The target is a tetratricopeptide repeat protein from Aeromonas, possibly a single domain of it: MEQLQNLKAEGRIEEARQHGLLQLAEHPQDAELHYEVAGLHDNLGREAQAILLYQRAIALGLTGEALRGAWLGLGAPQSSTWRRWRP

The starting binder is a nanobody (VHH) of 122 residues: QLQLVESGGGLVQPGGSLRLSCAASGFDFSSSEMAWVRQPHGKGLEYIATITPSSSETWYSDSVKGRFTISRDNAKNTLYLQMNSLKPEDTAMYYCAKTDLEEDTVTLTWYKGQGTQVTVSS

Modelled complex:
Amino acid sequence: MEQLQNLKAEGRIEEARQHGLLQLAEHPQDAELHYEVAGLHDNLGREAQAILLYQRAIALGLTGEALRGAWLGLGAPQSSTWRRWRP
Amino acid sequence: QLQLVESGGGLVQPGGSLRLSCAASGFDFSSSEMAWVRQPHGKGLEYIATITPSSSETWYSDSVKGRFTISRDNAKNTLYLQMNSLKPEDTAMYYCAKTDLEEDTVTLTWYKGQGTQVTVSS
Repeated sequence: MEQLQNLKAEGRIEEARQHGLLQLAEHPQDAELHYEVAGLHDNLGREAQAILLYQRAIALGLTGEALRGAWLGLGAPQSSTWRRWRP
Repeated sequence: QLQLVESGGGLVQPGGSLRLSCAASGFDFSSSEMAWVRQPHGKGLEYIATITPSSSETWYSDSVKGRFTISRDNAKNTLYLQMNSLKPEDTAMYYCAKTDLEEDTVTLTWYKGQGTQVTVSS
């Protein structure tokens, strides 16, 4: 987890994604980890994978702000053009 | 049936080189993102490198950047890892992996083979 956060802070998102996937293989029931890794996929434009991971995080009992974030992530691809306005 | 077979490991002195191969079968290799990971004895898996299906992009962990090169030959269904300037810290079992998330599950398959041992020692 600390290695993953360090990579994110340095902007090394693809490496963070790979580390996160390794962590998921070792902790397949960790809802927060699914949410974190979903966000990495979403950041990289890997939307189909992000959706699967968000859905699994919710099914595993995600709560709080992370749950709201997962729901927003699942709704985000309603239009392919909404990302262009991003302030 | 998905199968990944790693080869090319061995005993090498520090500063030496090895080239690992991974023969893939049972899935659409040319459409799959592929990776190398390693497991030092008694430790967890460590990410090494990733390559896109077309080889258009590659990524490396800091521990190997500049020393290792991932490549693939889609006509031969084979993934490669060229390892140069080897260090004792590179001693580990090396596995290739398919890193794509698929369909209805999040499934990681990157150590389906037996792996290939790399030992860097004087």

The site is mostly helical. On the target, Arg12, Glu14, Glu15, Arg17, Gln18 and Arg46 offer charged and polar groups, while Leu21, Leu22, Ala25, Leu52 and Leu53 offer nonpolar surface, with Gln55 and Arg56 nearby. Numbering is sequential along each chain, without an antibody scheme.

All structures and binding effects here come from prediction, not from experiment. Each candidate is built on and compared with the reference, the best design so far. The first reference is the starting nanobody, which has no reliable placement on the target.

## Candidate 1: T50N

The T50N variant is predicted to be a stronger binder than the reference. The nanobody now takes a defined position, with its Asn50 hydrogen bonding to target Glu14 and resting against target Gln18. An amide reaches farther than threonine's hydroxyl, which may let it donate to the carboxylate. T50N is carried forward.

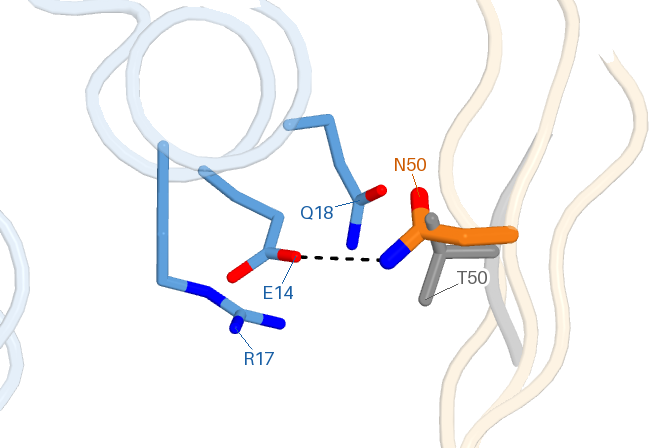
T50N, with the old side chain in gray, the new one in orange, and target Glu14, Arg17 and Gln18 in blue. In every panel, a dashed line is a polar contact in that particular model; the text follows the consensus of the predictions, so the two can differ.

## Candidate 2: E33W+E102V+W110Y

E33W+E102V+W110Y is highly unfavorable for predicted binding. In the reference, binder Glu33 forms salt bridges with target Arg17 and Arg46, Glu102 grazes target Leu52, and Trp110 covers target Leu21, Leu22 and Ala25. The variant has no dependable pose. Losing the salt bridges is a plausible cause, but the substitutions cannot be separated.

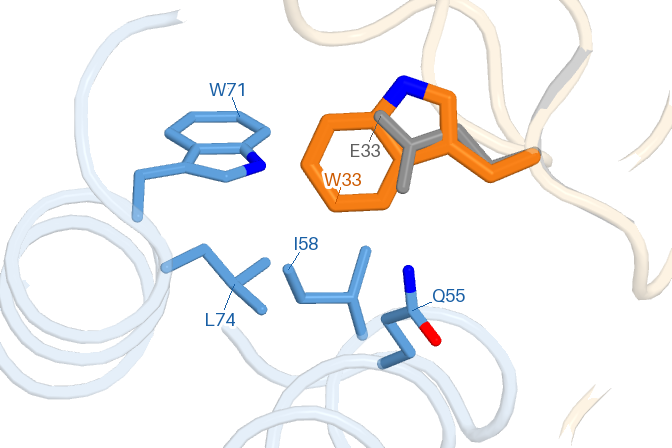
E33W near target Gln55, Ile58, Trp71 and Leu74, with the old binder laid onto the new pose.

## Candidate 3: E33Y

With E33Y alone, the nanobody ends up binding far worse in the model. Tyrosine cannot supply the charge that pairs with target Arg17 and Arg46, and the placement becomes uncertain. That attraction apparently outweighs any repulsion between binder Glu33 and the nearby target Glu14.

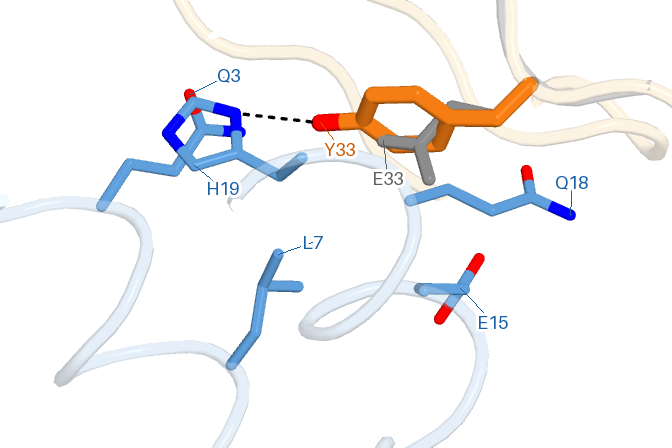
E33Y overlaid in the new pose, near target Glu15, Gln18 and His19.

## Candidate 4: E33Q+L108E

If E33Q+L108E is introduced, binding is expected to weaken sharply. Binder Gln33 keeps glutamate's shape without its charge, while Glu108 puts a charge where leucine lay against target Leu24. Either could explain why no convincing complex emerges.

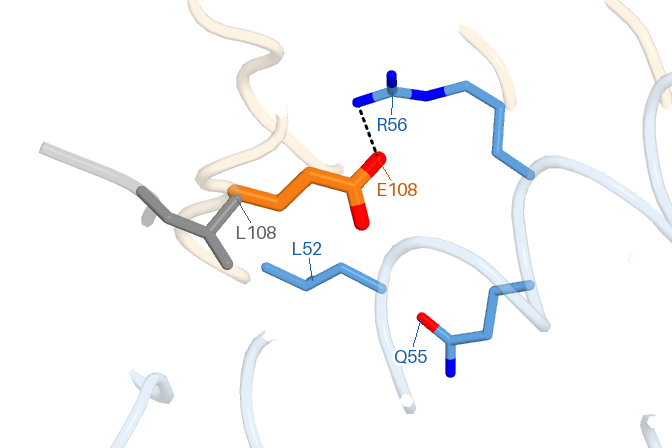
L108E overlaid in the new pose, near target Leu52, Gln55 and Arg56.

## Candidate 5: N50F+T107Q

The N50F+T107Q variant looks like a much worse binder than the reference in the prediction, and its position is unresolved. Phenylalanine cannot reproduce the hydrogen bond from binder Asn50 to target Glu14. Binder Thr107 only brushes target Arg56 in the reference, so N50F is the likelier cause, though it is not tested alone.

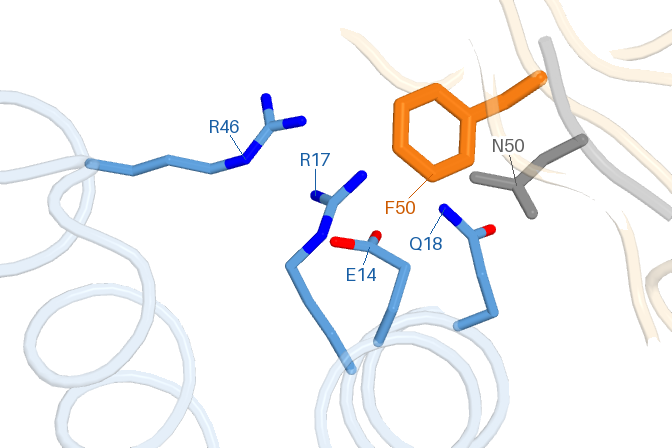
N50F with target Glu14, Arg17, Gln18 and Arg46.

## Candidate 6: E33R

Set against the reference, the E33R variant is a far weaker predicted binder. It reverses the charge facing target Arg17 and Arg46, and no trustworthy pose remains. Arginine might seem a good partner for target Glu14, but the two target arginines appear to decide what fits here.

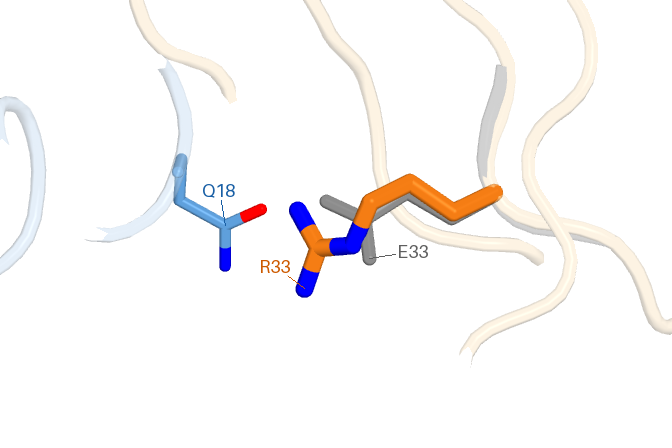
E33R overlaid in the new pose, near target Gln18.

## Candidate 7: L108V+W110F

L108V+W110F is favorable for modelled binding. Binder Val108 keeps leucine's contact with target Leu24, and Phe110 lies on target Leu22 and Ala25, giving up tryptophan's contact with target Leu21. Smaller nonpolar side chains may settle more easily here, although no added contact explains the gain. Both substitutions enter the reference.

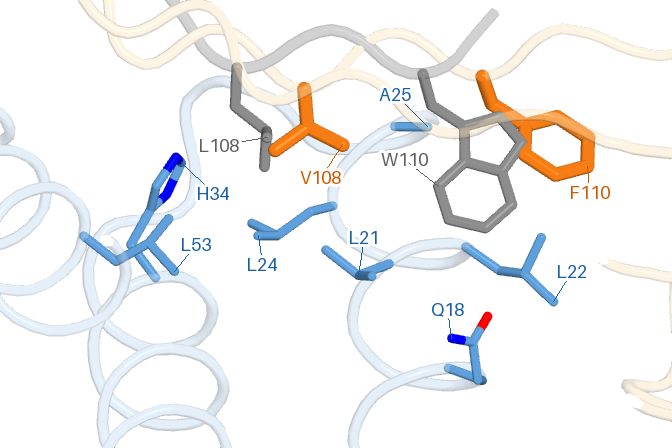
L108V+W110F with target Leu21, Leu22, Leu24 and Ala25.

## Candidate 8: W59N+T105W

As for W59N+T105W, the nanobody is predicted to bind worse. Binder Asn59 still touches target Glu14, and Trp105 spreads over target Leu52, Gln55 and Arg56, where threonine only skimmed the arginine.

However, binder Glu103 leaves target Leu52, binder Val106 leaves target Arg56, and binder Glu57 approaches the like-charged target Glu14. The new ring may simply displace its neighbors, so weigh any new contact against what disappears elsewhere.

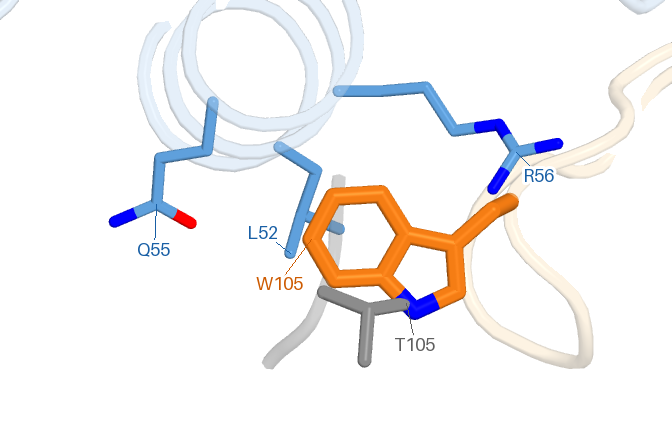
T105W overlaid in the new pose, near target Leu52, Gln55 and Arg56.

## Candidate 9: N50P+F110I

Introducing N50P+F110I is expected to weaken binding greatly. Binder Ile110 still meets target Leu22 and Ala25, and Pro50 still meets target Gln18, but the hydrogen bond to target Glu14 is gone.

The pose also shifts: binder Tyr47 and Trp59 change partners, binder Asp62 loses its salt bridge to target Arg12, and binder Lys65 comes close to that arginine. Proline's missing donor and constrained backbone could be responsible, though F110I may contribute.

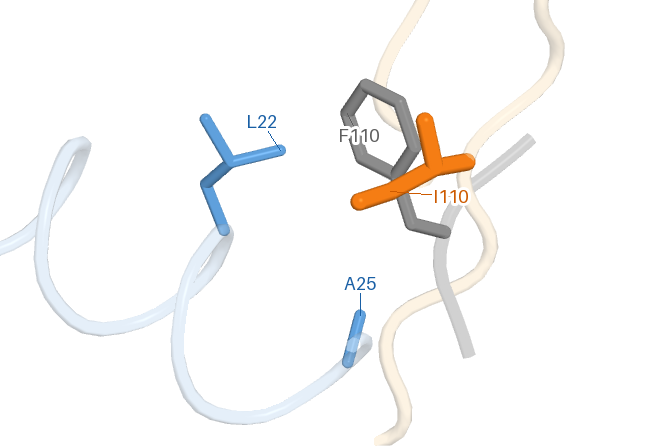
F110I with target Leu22 and Ala25.

## Candidate 10: E102D+T105Q+V106M

In the model, E102D+T105Q+V106M looks like a better binder than the reference. Binder Met106 lies along target Gln55 and Arg56, whereas valine touched target Leu52 and Arg56. Binder Asp102 gains a faint contact with target Leu52, and Gln105 has no lasting partner.

Flexible methionine may suit those long target side chains, but the credit belongs to the set. All three are kept, even though binder Val108 loses target Leu24 and binder Lys65 nears the like charge of target Arg12.

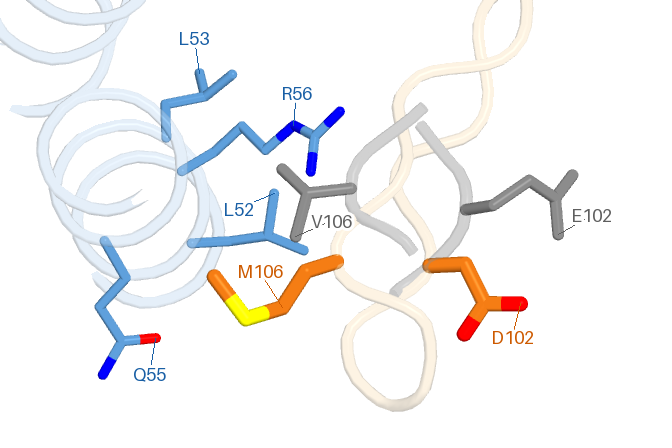
E102D+V106M with target Leu52, Leu53, Gln55 and Arg56.

## Candidate 11: E33Y+M106A+T107E

The E33Y+M106A+T107E variant is computed to be a far weaker binder than the reference, with no settled placement. It removes binder Glu33's salt bridges and shortens the methionine that lay on target Gln55 and Arg56. Binder Thr107 has no stable contact to lose. E33Y, already damaging alone, may be explanation enough.

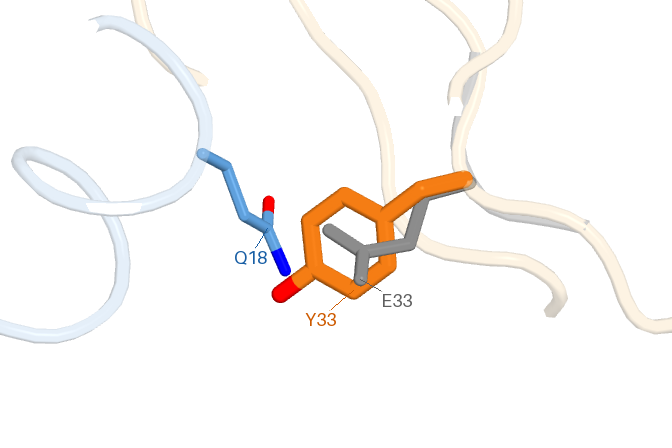
E33Y overlaid in the new pose, near target Gln18.

## Candidate 12: V108I

V108I is predicted to be favorable for binding. Binder Val108 hardly reaches target His34 and Leu53, whereas Ile108 nestles against target Leu52, Leu53 and Arg56. Binder Glu103 also gains a contact with target Ala48. The extra carbon probably fills space that valine leaves open while preserving its branched shape. V108I joins the reference.

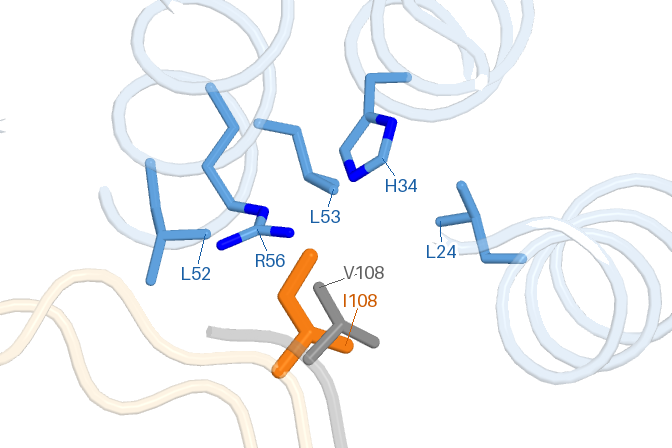
V108I with target Leu24, His34, Leu52, Leu53 and Arg56.

## Candidate 13: N50I+E103Y

With N50I+E103Y, modelled binding ends up far worse, and the nanobody cannot be placed reliably. Binder Ile50 has no side-chain donor for target Glu14, and Tyr103 brings a bulky ring where glutamate touched target Ala48. This fits a need for asparagine at binder position 50 without isolating it.

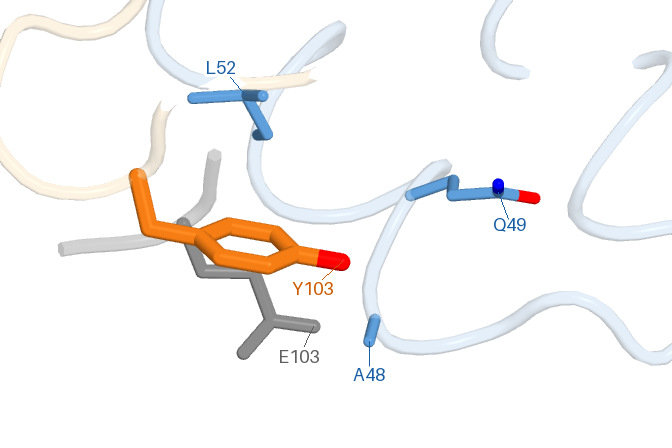
E103Y with target Ala48, Gln49 and Leu52.

## Candidate 14: E33Q+I108H

If the binder takes on E33Q+I108H, binding is predicted to weaken severely. Binder position 33 again loses its charge, and a polar ring replaces the isoleucine fitted against target Leu52, Leu53 and Arg56. No credible pose survives, and both changes may contribute.

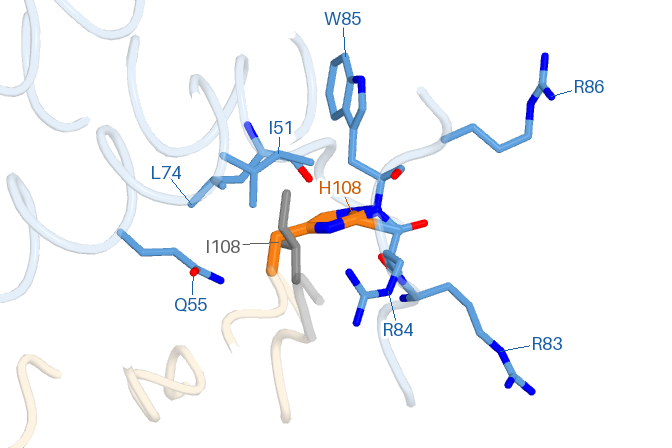
I108H overlaid in the new pose, near target Ile51, Gln55, Leu74 and Trp85.

## Candidate 15: L101Q+D102E

The L101Q+D102E variant looks far worse than the reference in predicted binding. Binder Gln101 keeps target Gln49 but trades target Leu53 for Leu52, and Glu102 lacks aspartate's light touch on target Leu52. Binder Glu103 also loses target Ala48, and Ile108 loses target Leu52 and Arg56.

Since earlier references carry Glu102, the polar replacement of binder Leu101 is the more likely reason that packing loosens along this loop.

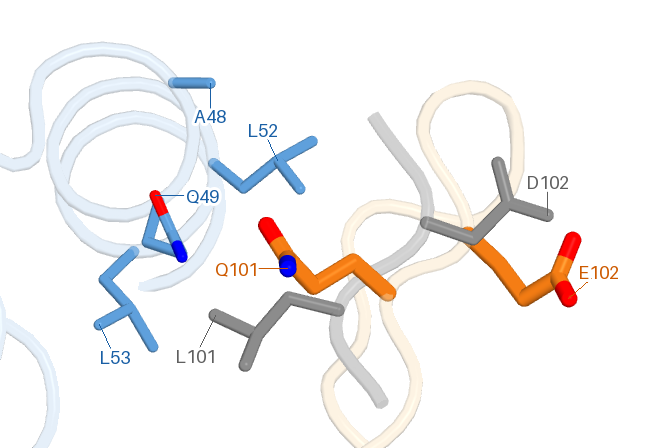
L101Q+D102E with target Ala48, Gln49, Leu52 and Leu53.

## Candidate 16: N50T+E103D

Compared with the reference, N50T+E103D is a much weaker binder in the model. Binder Thr50 hydrogen bonds to target Gln18 instead of Glu14, and the shorter Asp103 leaves target Ala48 and merely grazes Leu52.

Binder Glu33 gains a hydrogen bond to target Gln18, but binder Thr99, Leu101 and Ile108 lose target Leu21, Leu53 and Leu52, respectively. The new hydrogen bonds apparently do not make up for these losses, and the reference stands.

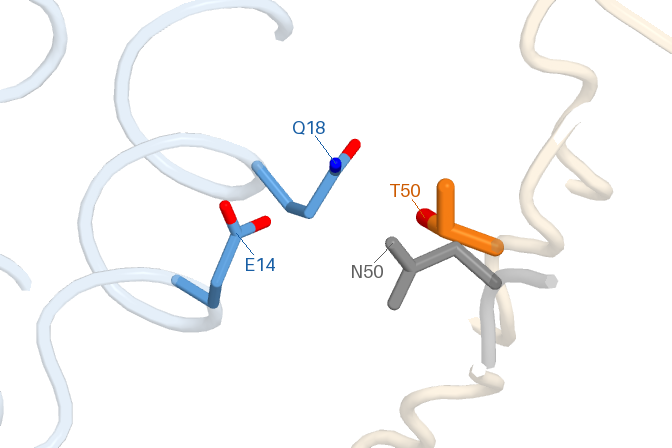
N50T with target Glu14 and Gln18.

## The resulting design

The best design is candidate 12, which carries T50N+E102D+T105Q+V106M+L108I+W110F: QLQLVESGGGLVQPGGSLRLSCAASGFDFSSSEMAWVRQPHGKGLEYIANITPSSSETWYSDSVKGRFTISRDNAKNTLYLQMNSLKPEDTAMYYCAKTDLDEDQMTITFYKGQGTQVTVSS

It is predicted to bind far better than the starting nanobody, and its interface is modelled with confidence.

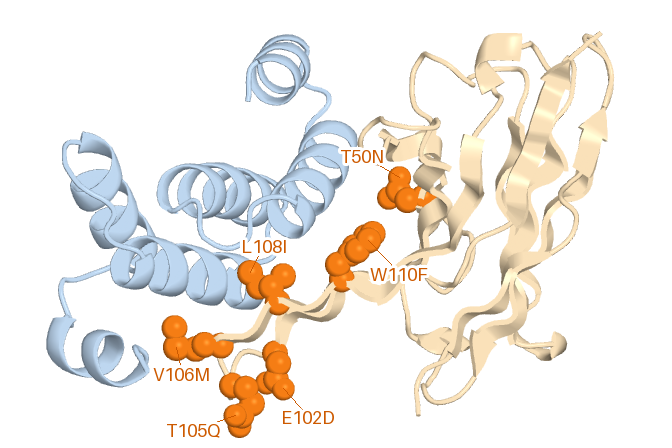
The whole complex, with the target in pale blue, the binder in pale orange, and side chains that differ from the start as orange spheres.

On the polar side of the site, the predictions favor glutamate at binder position 33, bridging target Arg17 and Arg46, and asparagine at 50, donating to target Glu14. Binder Asp62 and Lys65 add salt bridges to target Arg12 and Glu15, respectively, though neither is tested by substitution.

On the nonpolar side, they favor moderately sized hydrophobic residues: binder Leu101 and Ile108 around target Leu53, and Phe110 on target Leu22 and Ala25. Binder Met106 rests on target Gln55 and makes a backbone hydrogen bond with target Arg56. Of these, only Ile108 has its benefit shown in isolation.

The predictions argue most clearly against removing or reversing the charge of binder Glu33. Combinations that replace binder Asn50, make positions 101 or 108 polar, or put tryptophan at 105 also fare poorly, although accompanying substitutions may share the blame.